The target was a bacterial YCII-related domain-containing protein, with the sequence: MAKQQFFLKLNPPRPTFMIDMTTEEKAVMQNHVAYWTSLLDDGTAIVFGPVSDPNGGYGVGVVSVDNEEHLKKIIENDPANGLNKYEFYTMRAIFK

The starting binder was a nanobody, with the sequence: QVQLAESGGGLVQAGGSLRLSCAASGRISAGFEMGWFRQAPGKERDFVAGIAGRGGKQYYADSVKGRFTITRDNYKNTLYLQMDSLKPEDTAVYYCKGVRFLSGSPIPASVWGQGTLVTVSS

Backbone model:
């Protein structure tokens, strides 16, 4: 019954994305935030949010899931998937 | 709680230059991204130039590359747009935009200036 943790990074489609999102892109990202908020509320996500990198922002999240197949479903169901590109890595998270 | 105020617009002959300024007031974070947009009559606001963060990379729309230069003075919290070799098609209201994330919110918040008119006559 060991949960596995993953670090996820959500890469914007272009370097200027935070500045020049279209109305349609903003709507997708609002749905993305609602989706991750639901993951946080049900305990699947440990943390998520934007990172203020001096070279341009991106999103991150950390999840605790049963396996990599569960992780892939989380990614597939994210409204931002496709508009933004995910990468993920195994993580040994320490959390409350 | 960030306010943006543009200045430096005006009337200029084609081939001329103008320098726009955008003074940012209030609490400015390191992740506060800034840029310039413009809106010609009957058109939507278009991206002109931007800087990511306080010392990030500069980005330009193709239509202004080589003619416009964006800079940021972090001490004065002021964004500049040097516009050289101006063309009549550069005529627009120019807007300063800032984007940041508020504490506890993963949704970015935008703030806009009031705009400054640039008219380039032939």
């Amino acid at each position: 019954m060991a949960k596995q943790q993953f670090f996820l990074k959500l890469n914007p489609p272009r370097p200027t994305f935070m500045i020049d999102m279209t109305t349609e892109e903003k709507a997708v990202m609002q749905n993305h935030v609602a989706y991750w908020t639901s993951l946080l509320d049900d305990g699947t996500a440990i943390v998520f949010g934007p990172v203020s990198d001096p070279n341009g922002g991106y999103g991150v999240g950390v999840v605790s899931v049963d396996n990599e197949e569960h992780l892939k479903k989380i990614i597939e169901n994210d409204p931002a998937n496709g508009l933004n590109k995910y990468e993920f890595y195994t993580m040994r998270a320490i959390f409350k | 709680q960030v306010q943006l105020a543009e200045s430096g617009g005006g009337l200029v002959q084609a081939g001329g230059s103008l320098r726009l300024s955008c003074a940012a007031s209030g609490r400015i974070s390191a992740g506060f991204e800034m840029g310039w947009f413009r809106q010609a009559p009957g058109k939507e606001r278009d991206f002109v130039a931007g800087i990511a963060g306080r010392g990030g990379k500069q980005y330009y729309a193709d239509s202004v590359k080589g003619r416009f230069t964006i800079t940021r003075d972090n001490y004065k919290n002021t964004l500049y747009l040097q516009m050289d070799s101006l063309k009549p098609e550069d005529t627009a209201v120019y807007y300063c935009k800032g984007v940041r994330f508020l504490s506890g919110s993963p949704i970015p918040a935008s703030v806009w200036g009031q705009g400054t008119l640039v008219t380039v006559s032939s």

The site spanned a stretch of the target from Pro15 to Asp20, the helix bearing Val33, and the strand and loop from Phe48 to Gly57. The nanobody, numbered here sequentially along its chain, met it with all three CDRs and with framework residues Phe37 and Phe47. Every structure and binding outcome described here was computed, not measured. Each mutant was compared with its parent, the best design up to that point.

The first mutant combined Gly56 to Trp in CDR2 with Lys97 to Met in CDR3. Gly56 had grazed target Pro54 and Asn55, while Lys97 had packed against target Ile19 and hydrogen-bonded to its backbone, close to the like charge of target Lys26. The pair was predicted to be deleterious. No reliable pose emerged, so neither the added bulk nor the removal of the hydrogen-bonding amine could be singled out.

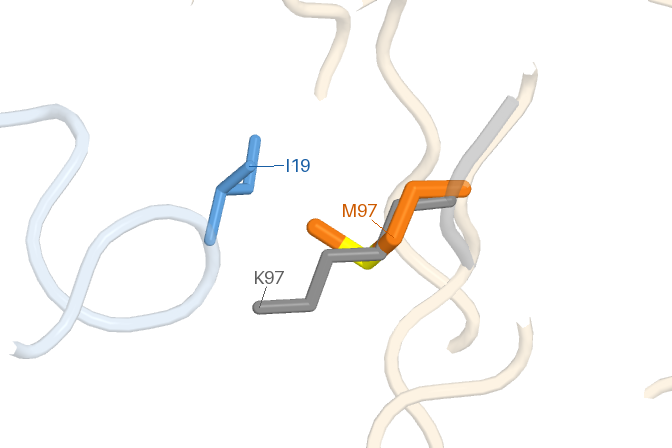
Lys97 to Met beside target Ile19, with the old side chain gray, the new one orange and the target blue. Each close-up shows one of several predicted models, with close polar atoms joined by dashes; the discussion ignores those that don't recur across predictions.

Gly31 to Asn, Ala52 to Met, Tyr59 to Ala and Ile107 to Leu came next. Gly31 had brushed target Ser52, and Ala52 the target's Pro54 to Gly56 loop; Tyr59 had covered target Pro15 and Thr16, and Ile107 target Val33. The predicted effect was neutral. Asn31 settled against target Ser52, Met52 reached target Pro15, Thr16 and Ile19, and Leu107 added target Met29 and Gln30. Losing the Tyr59 ring may have offset these gains.

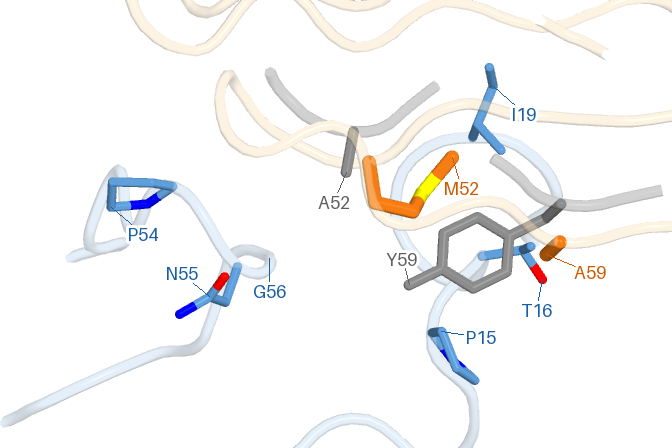
Ala52 to Met and Tyr59 to Ala near target Pro15, Thr16 and Ile19.

Another mutant joined Glu33 to Met in CDR1 with Phe101 to Tyr in CDR3. Glu33 had touched target Ile19 and hydrogen-bonded to the backbone of target Gly57; Phe101 had rested on target Met18 and Pro50. Binding was predicted to be unchanged. Met33 traded the hydrogen bond for contact with target Thr16, and Tyr101 ceded target Met18 to binder Phe32, apparently an even exchange.

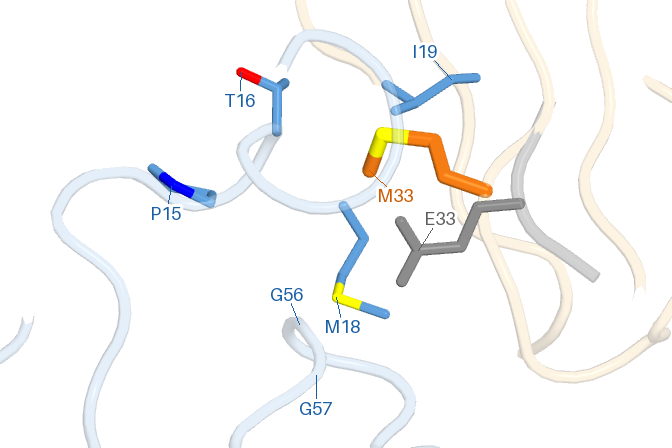
Glu33 to Met near target Thr16, Ile19 and Gly57.

Glu33 to Tyr, at the same contact with target Ile19 and Gly57, was paired with Ile51 to Gln, where the CDR2 isoleucine had just reached target Ile19. This mutant was predicted to be neutral. Tyr33 kept both interactions and added target Met18, while Gln51 made no lasting contact. The glutamate's charge therefore seemed dispensable.

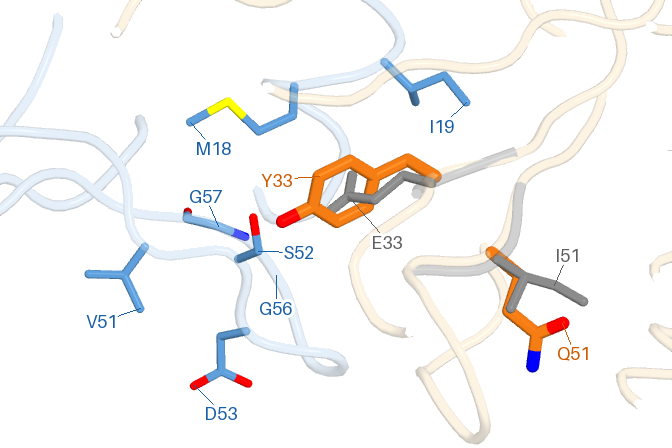
Glu33 to Tyr and Ile51 to Gln near target Met18, Ile19 and Gly57.

In CDR2, Gly56 to Arg and Tyr59 to Met altered the residues facing target Asn55 and target Pro15 and Thr16, respectively. Together they were predicted to be neutral. Arg56 hydrogen-bonded to target Asn55, and Met59 preserved the tyrosine's contacts while adding target Arg14, although binder Phe47 lost target Thr16. Position 56 evidently had room for a long, flexible side chain.

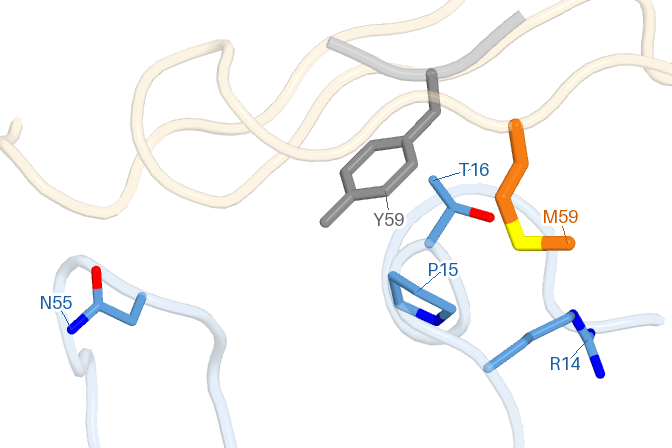
Tyr59 to Met against target Arg14, Pro15 and Thr16.

Val99 to Tyr and Ile107 to Trp enlarged two CDR3 residues that had lain on target Met18 and Val33, respectively. Predicted binding stayed level. Tyr99 hydrogen-bonded to the backbone of target Met18, and Trp107 spread over target Met29, Val33 and Pro50. Binder Phe101 and Pro108 lost their packing, however, suggesting that the rings displaced existing contacts.

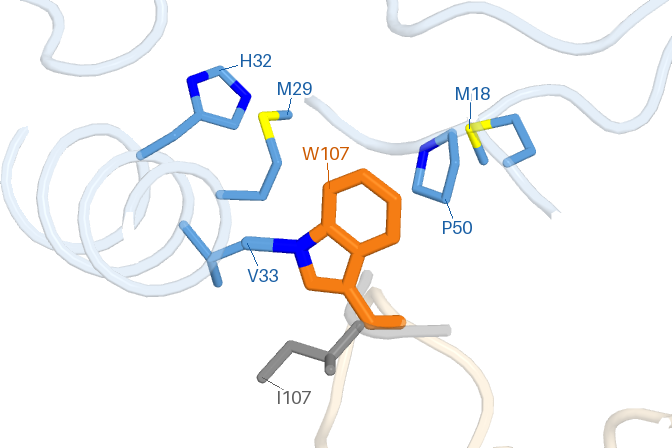
Ile107 to Trp among target Met29, Val33 and Pro50.

Glu33 to Val was combined with Phe101 to Asn, changing the partner of target Ile19 and Gly57 and the ring over target Met18 and Pro50. The mutations were predicted to diminish binding, and no dependable pose was found. A small polar amide would plausibly cover that nonpolar patch poorly, but the valine may also have contributed.

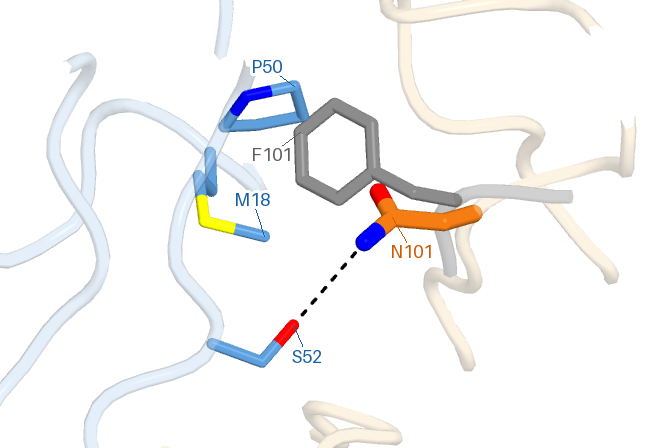
Phe101 to Asn near target Met18 and Pro50.

Lys97 to Leu and Pro106 to Val replaced the hydrogen-bond donor to target Ile19 and a CDR3 proline lying on target Val33 and Phe48. The prediction was neutral. Leu97 still packed against target Ile19, and Val106 extended to target Gly49 and Pro50. The lysine's hydrogen bond thus appeared nonessential, at least alongside this extra packing.

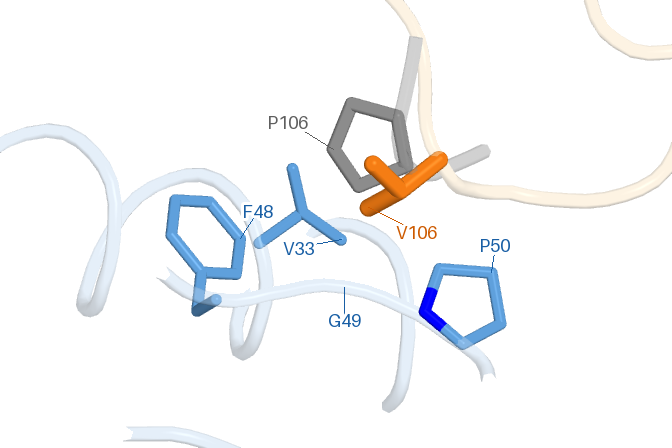
Pro106 to Val against target Val33, Phe48, Gly49 and Pro50.

Glu33 to Met, Lys97 to Met, Phe101 to Ile and Pro106 to Phe then changed two partners of target Ile19 and the residues covering target Met18, Pro50, Val33 and Phe48. This combination was predicted to be neutral. Both methionines touched target Ile19, Ile101 and Phe106 shared target Pro50, and binder Phe32 took over target Met18. Since Met97 was tolerated here, Trp56 became the likelier cause of the first mutant's decline.

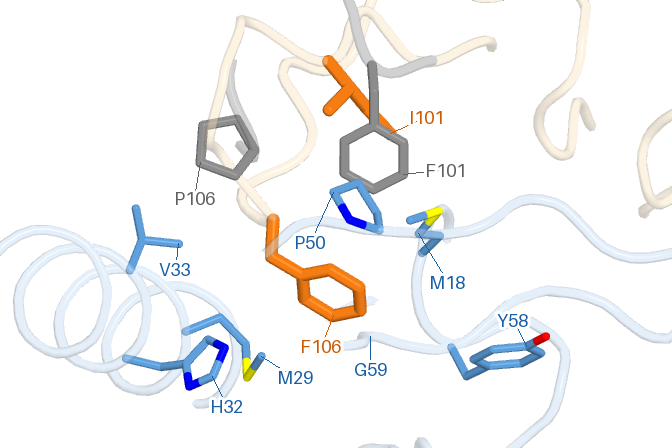
Pro106 to Phe and Phe101 to Ile near target Met18, Val33 and Pro50.

Ala52 to Ile was tested alone, at the CDR2 position that had skimmed target Pro54, Asn55 and Gly56. It was predicted to be beneficial and was carried into the new parent. Ile52 packed against target Thr16, while binder Arg54 gained packing and a backbone hydrogen bond with target Pro54. The branched side chain probably filled a gap and steadied the loop.

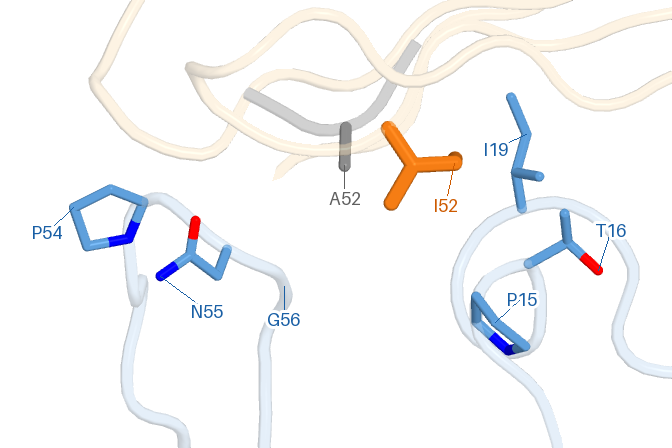
Ala52 to Ile between target Thr16 and the loop bearing Pro54.

Pro106 to Ala and Ile107 to Leu followed. In this parent, Pro106 had touched target Val33 and Phe48, and Ile107 target Gln30 and Val33. The pair was predicted to boost binding, and both were retained. Ala106 kept only target Val33, whereas Leu107 added target Met29. Removing the proline may have let leucine lie better along the helix, though their contributions were not separated.

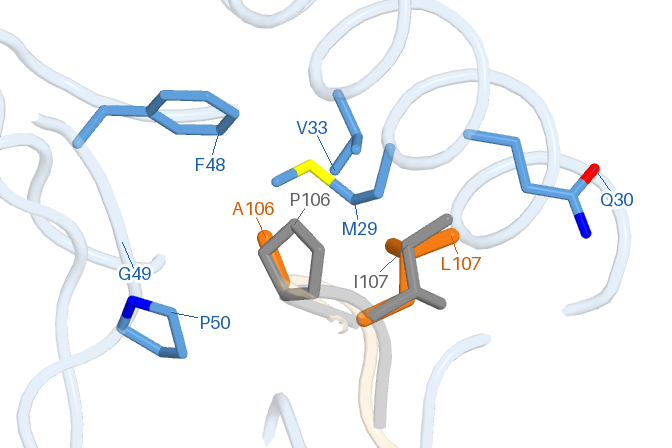
Pro106 to Ala and Ile107 to Leu beside target Met29, Gln30 and Val33.

Arg100 to Trp, at a CDR3 position without stable contacts, accompanied Phe101 to Tyr, over target Met18 and Pro50. Predicted to be beneficial, this mutant became the parent. Tyr101 kept both contacts, Trp100 just reached target Met18, and binder Glu33 gained packing there. Fuller burial of that methionine may have helped, but such small changes explained the gain only weakly.

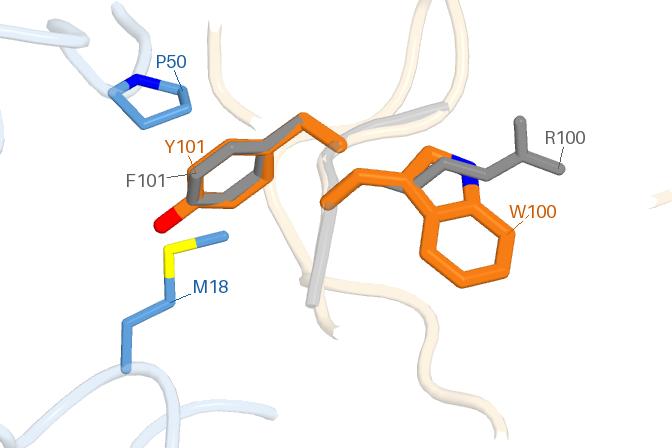
Phe101 to Tyr and Arg100 to Trp near target Met18 and Pro50.

Gly31 to Phe, Phe32 to Asn, Glu33 to Met and Gly53 to Ile were introduced together. Gly31 had grazed target Met18 and Ser52, Phe32 had held no steady contact, Glu33 had packed against target Met18, and Gly53 had brushed target Asp53 and Pro54. The set was predicted to boost binding, and all four were kept. Asn32 packed against target Met18 and hydrogen-bonded to target Ser52, Met33 met target Ile19, and binder Ile52 shifted from target Thr16 to Pro54. Phe31 and Ile53 made no persistent contact. The amide's pairing with the serine hydroxyl was a plausible but unisolated contributor.

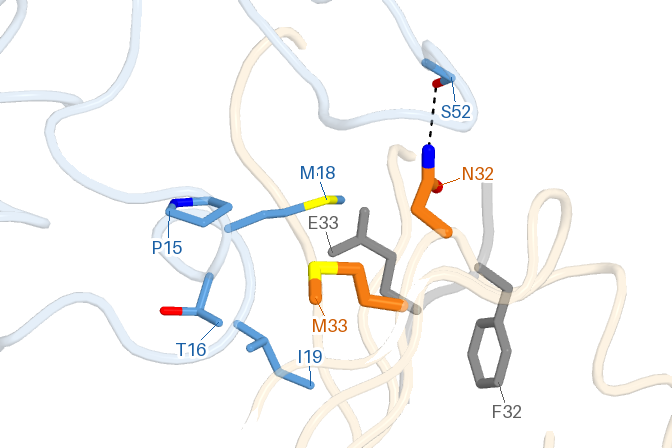
Glu33 to Met and Phe32 to Asn near target Met18, Ile19 and Ser52.

Ile28 to Leu in CDR1 and Ser103 to Pro in CDR3 changed residues that had made no stable contact with the target. They were predicted to be neutral. Neither replacement engaged the target, consistent with positions outside the interface.

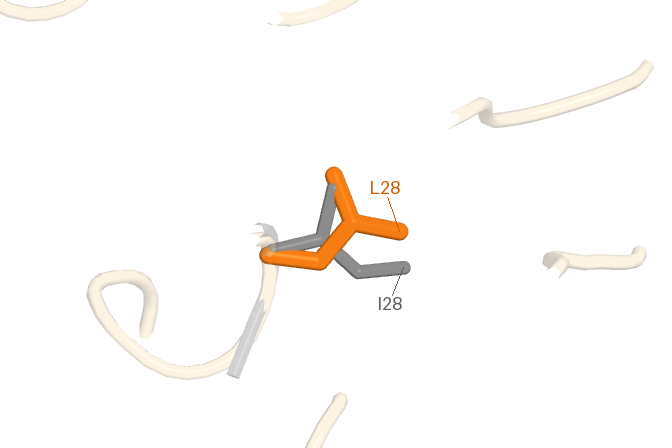
Ile28 to Leu, with no target residue close enough to be drawn.

Asn32 to Thr and Val99 to Phe altered two partners of target Met18; Asn32 had also bonded to target Ser52, and Val99 had touched target Ile19. The mutant was predicted to be strongly deleterious. Thr32 lost the hydrogen bond and its packing, Phe99 kept only target Met18, and binder Leu107 and Pro108 lost target Gln30 and Met18, respectively. The shorter polar residue, crowding by the ring, or both may have been responsible.

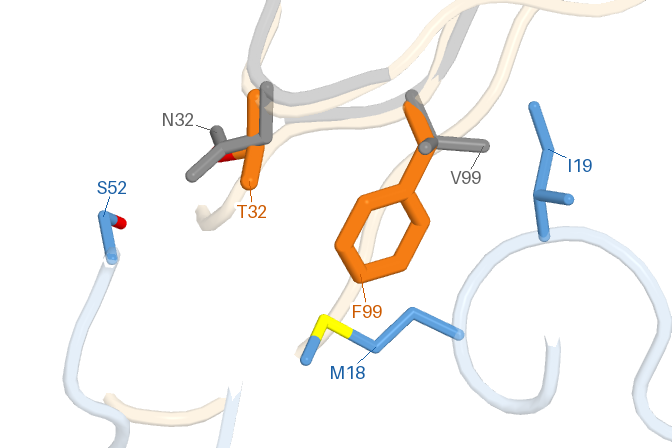
Val99 to Phe and Asn32 to Thr near target Met18, Ile19 and Ser52.

Gly55 to Asp, where the CDR2 glycine had skimmed target Pro54, was paired with Val99 to Ile, over target Met18 and Ile19. These mutations were predicted to diminish binding sharply. Ile99 kept the valine's contacts and Asp55 packed against target Pro54, but binder Asn32 and Pro108 lost their packing on target Met18, and binder Ile52 lost target Pro54. Position 99 may have become tightly enclosed since tyrosine was tolerated there, or the loop may have needed its glycine.

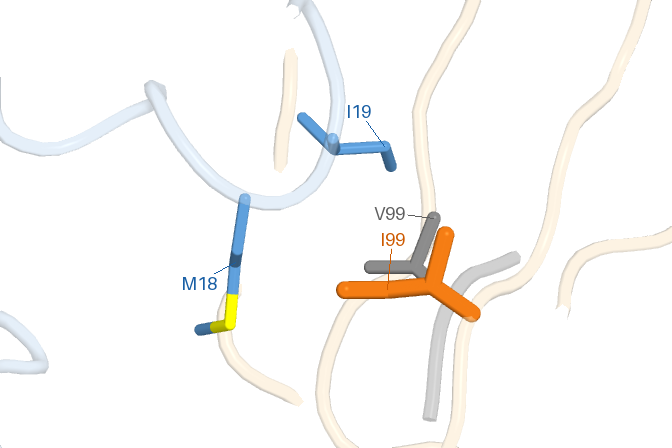
Val99 to Ile against target Met18 and Ile19.

The best design had a confidently modelled interface and was predicted to bind far better than the start. It carried Phe31, Asn32, Met33, Ile52, Ile53, Trp100, Tyr101, Ala106 and Leu107, in the sequence: QVQLAESGGGLVQAGGSLRLSCAASGRISAFNMMGWFRQAPGKERDFVAGIIIRGGKQYYADSVKGRFTITRDNYKNTLYLQMDSLKPEDTAVYYCKGVWYLSGSALPASVWGQGTLVTVSS

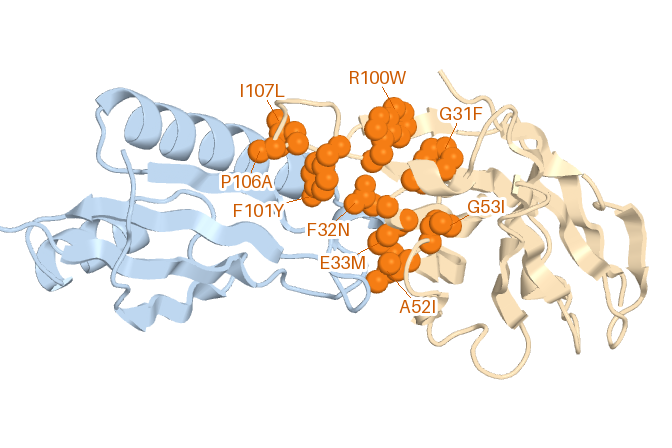
The final complex, with the target pale blue, the binder pale orange and side chains that differ from the start as orange spheres.

Overall, the predictions favored close, largely nonpolar packing around target Met18 and Ile19, supplied by binder Met33, Val99, Tyr101 and Pro108, with Phe37, Phe47 and Tyr59 covering the adjoining stretch. They favored a branched hydrophobic residue at binder position 52, a small residue at 106 beside leucine at 107 on the target helix, and an asparagine at 32 able to bond with target Ser52. Binder position 101 accepted aromatic or aliphatic side chains over target Pro50, and 97 accepted lysine, leucine or methionine against target Ile19. Although each was tested only in a pair, the changes to avoid were Trp56, Val33 with Asn101, and, in the refined binder, enlarging Val99 while replacing Asn32 or Gly55. Extra contacts often brought no predicted gain, particularly when they displaced existing ones.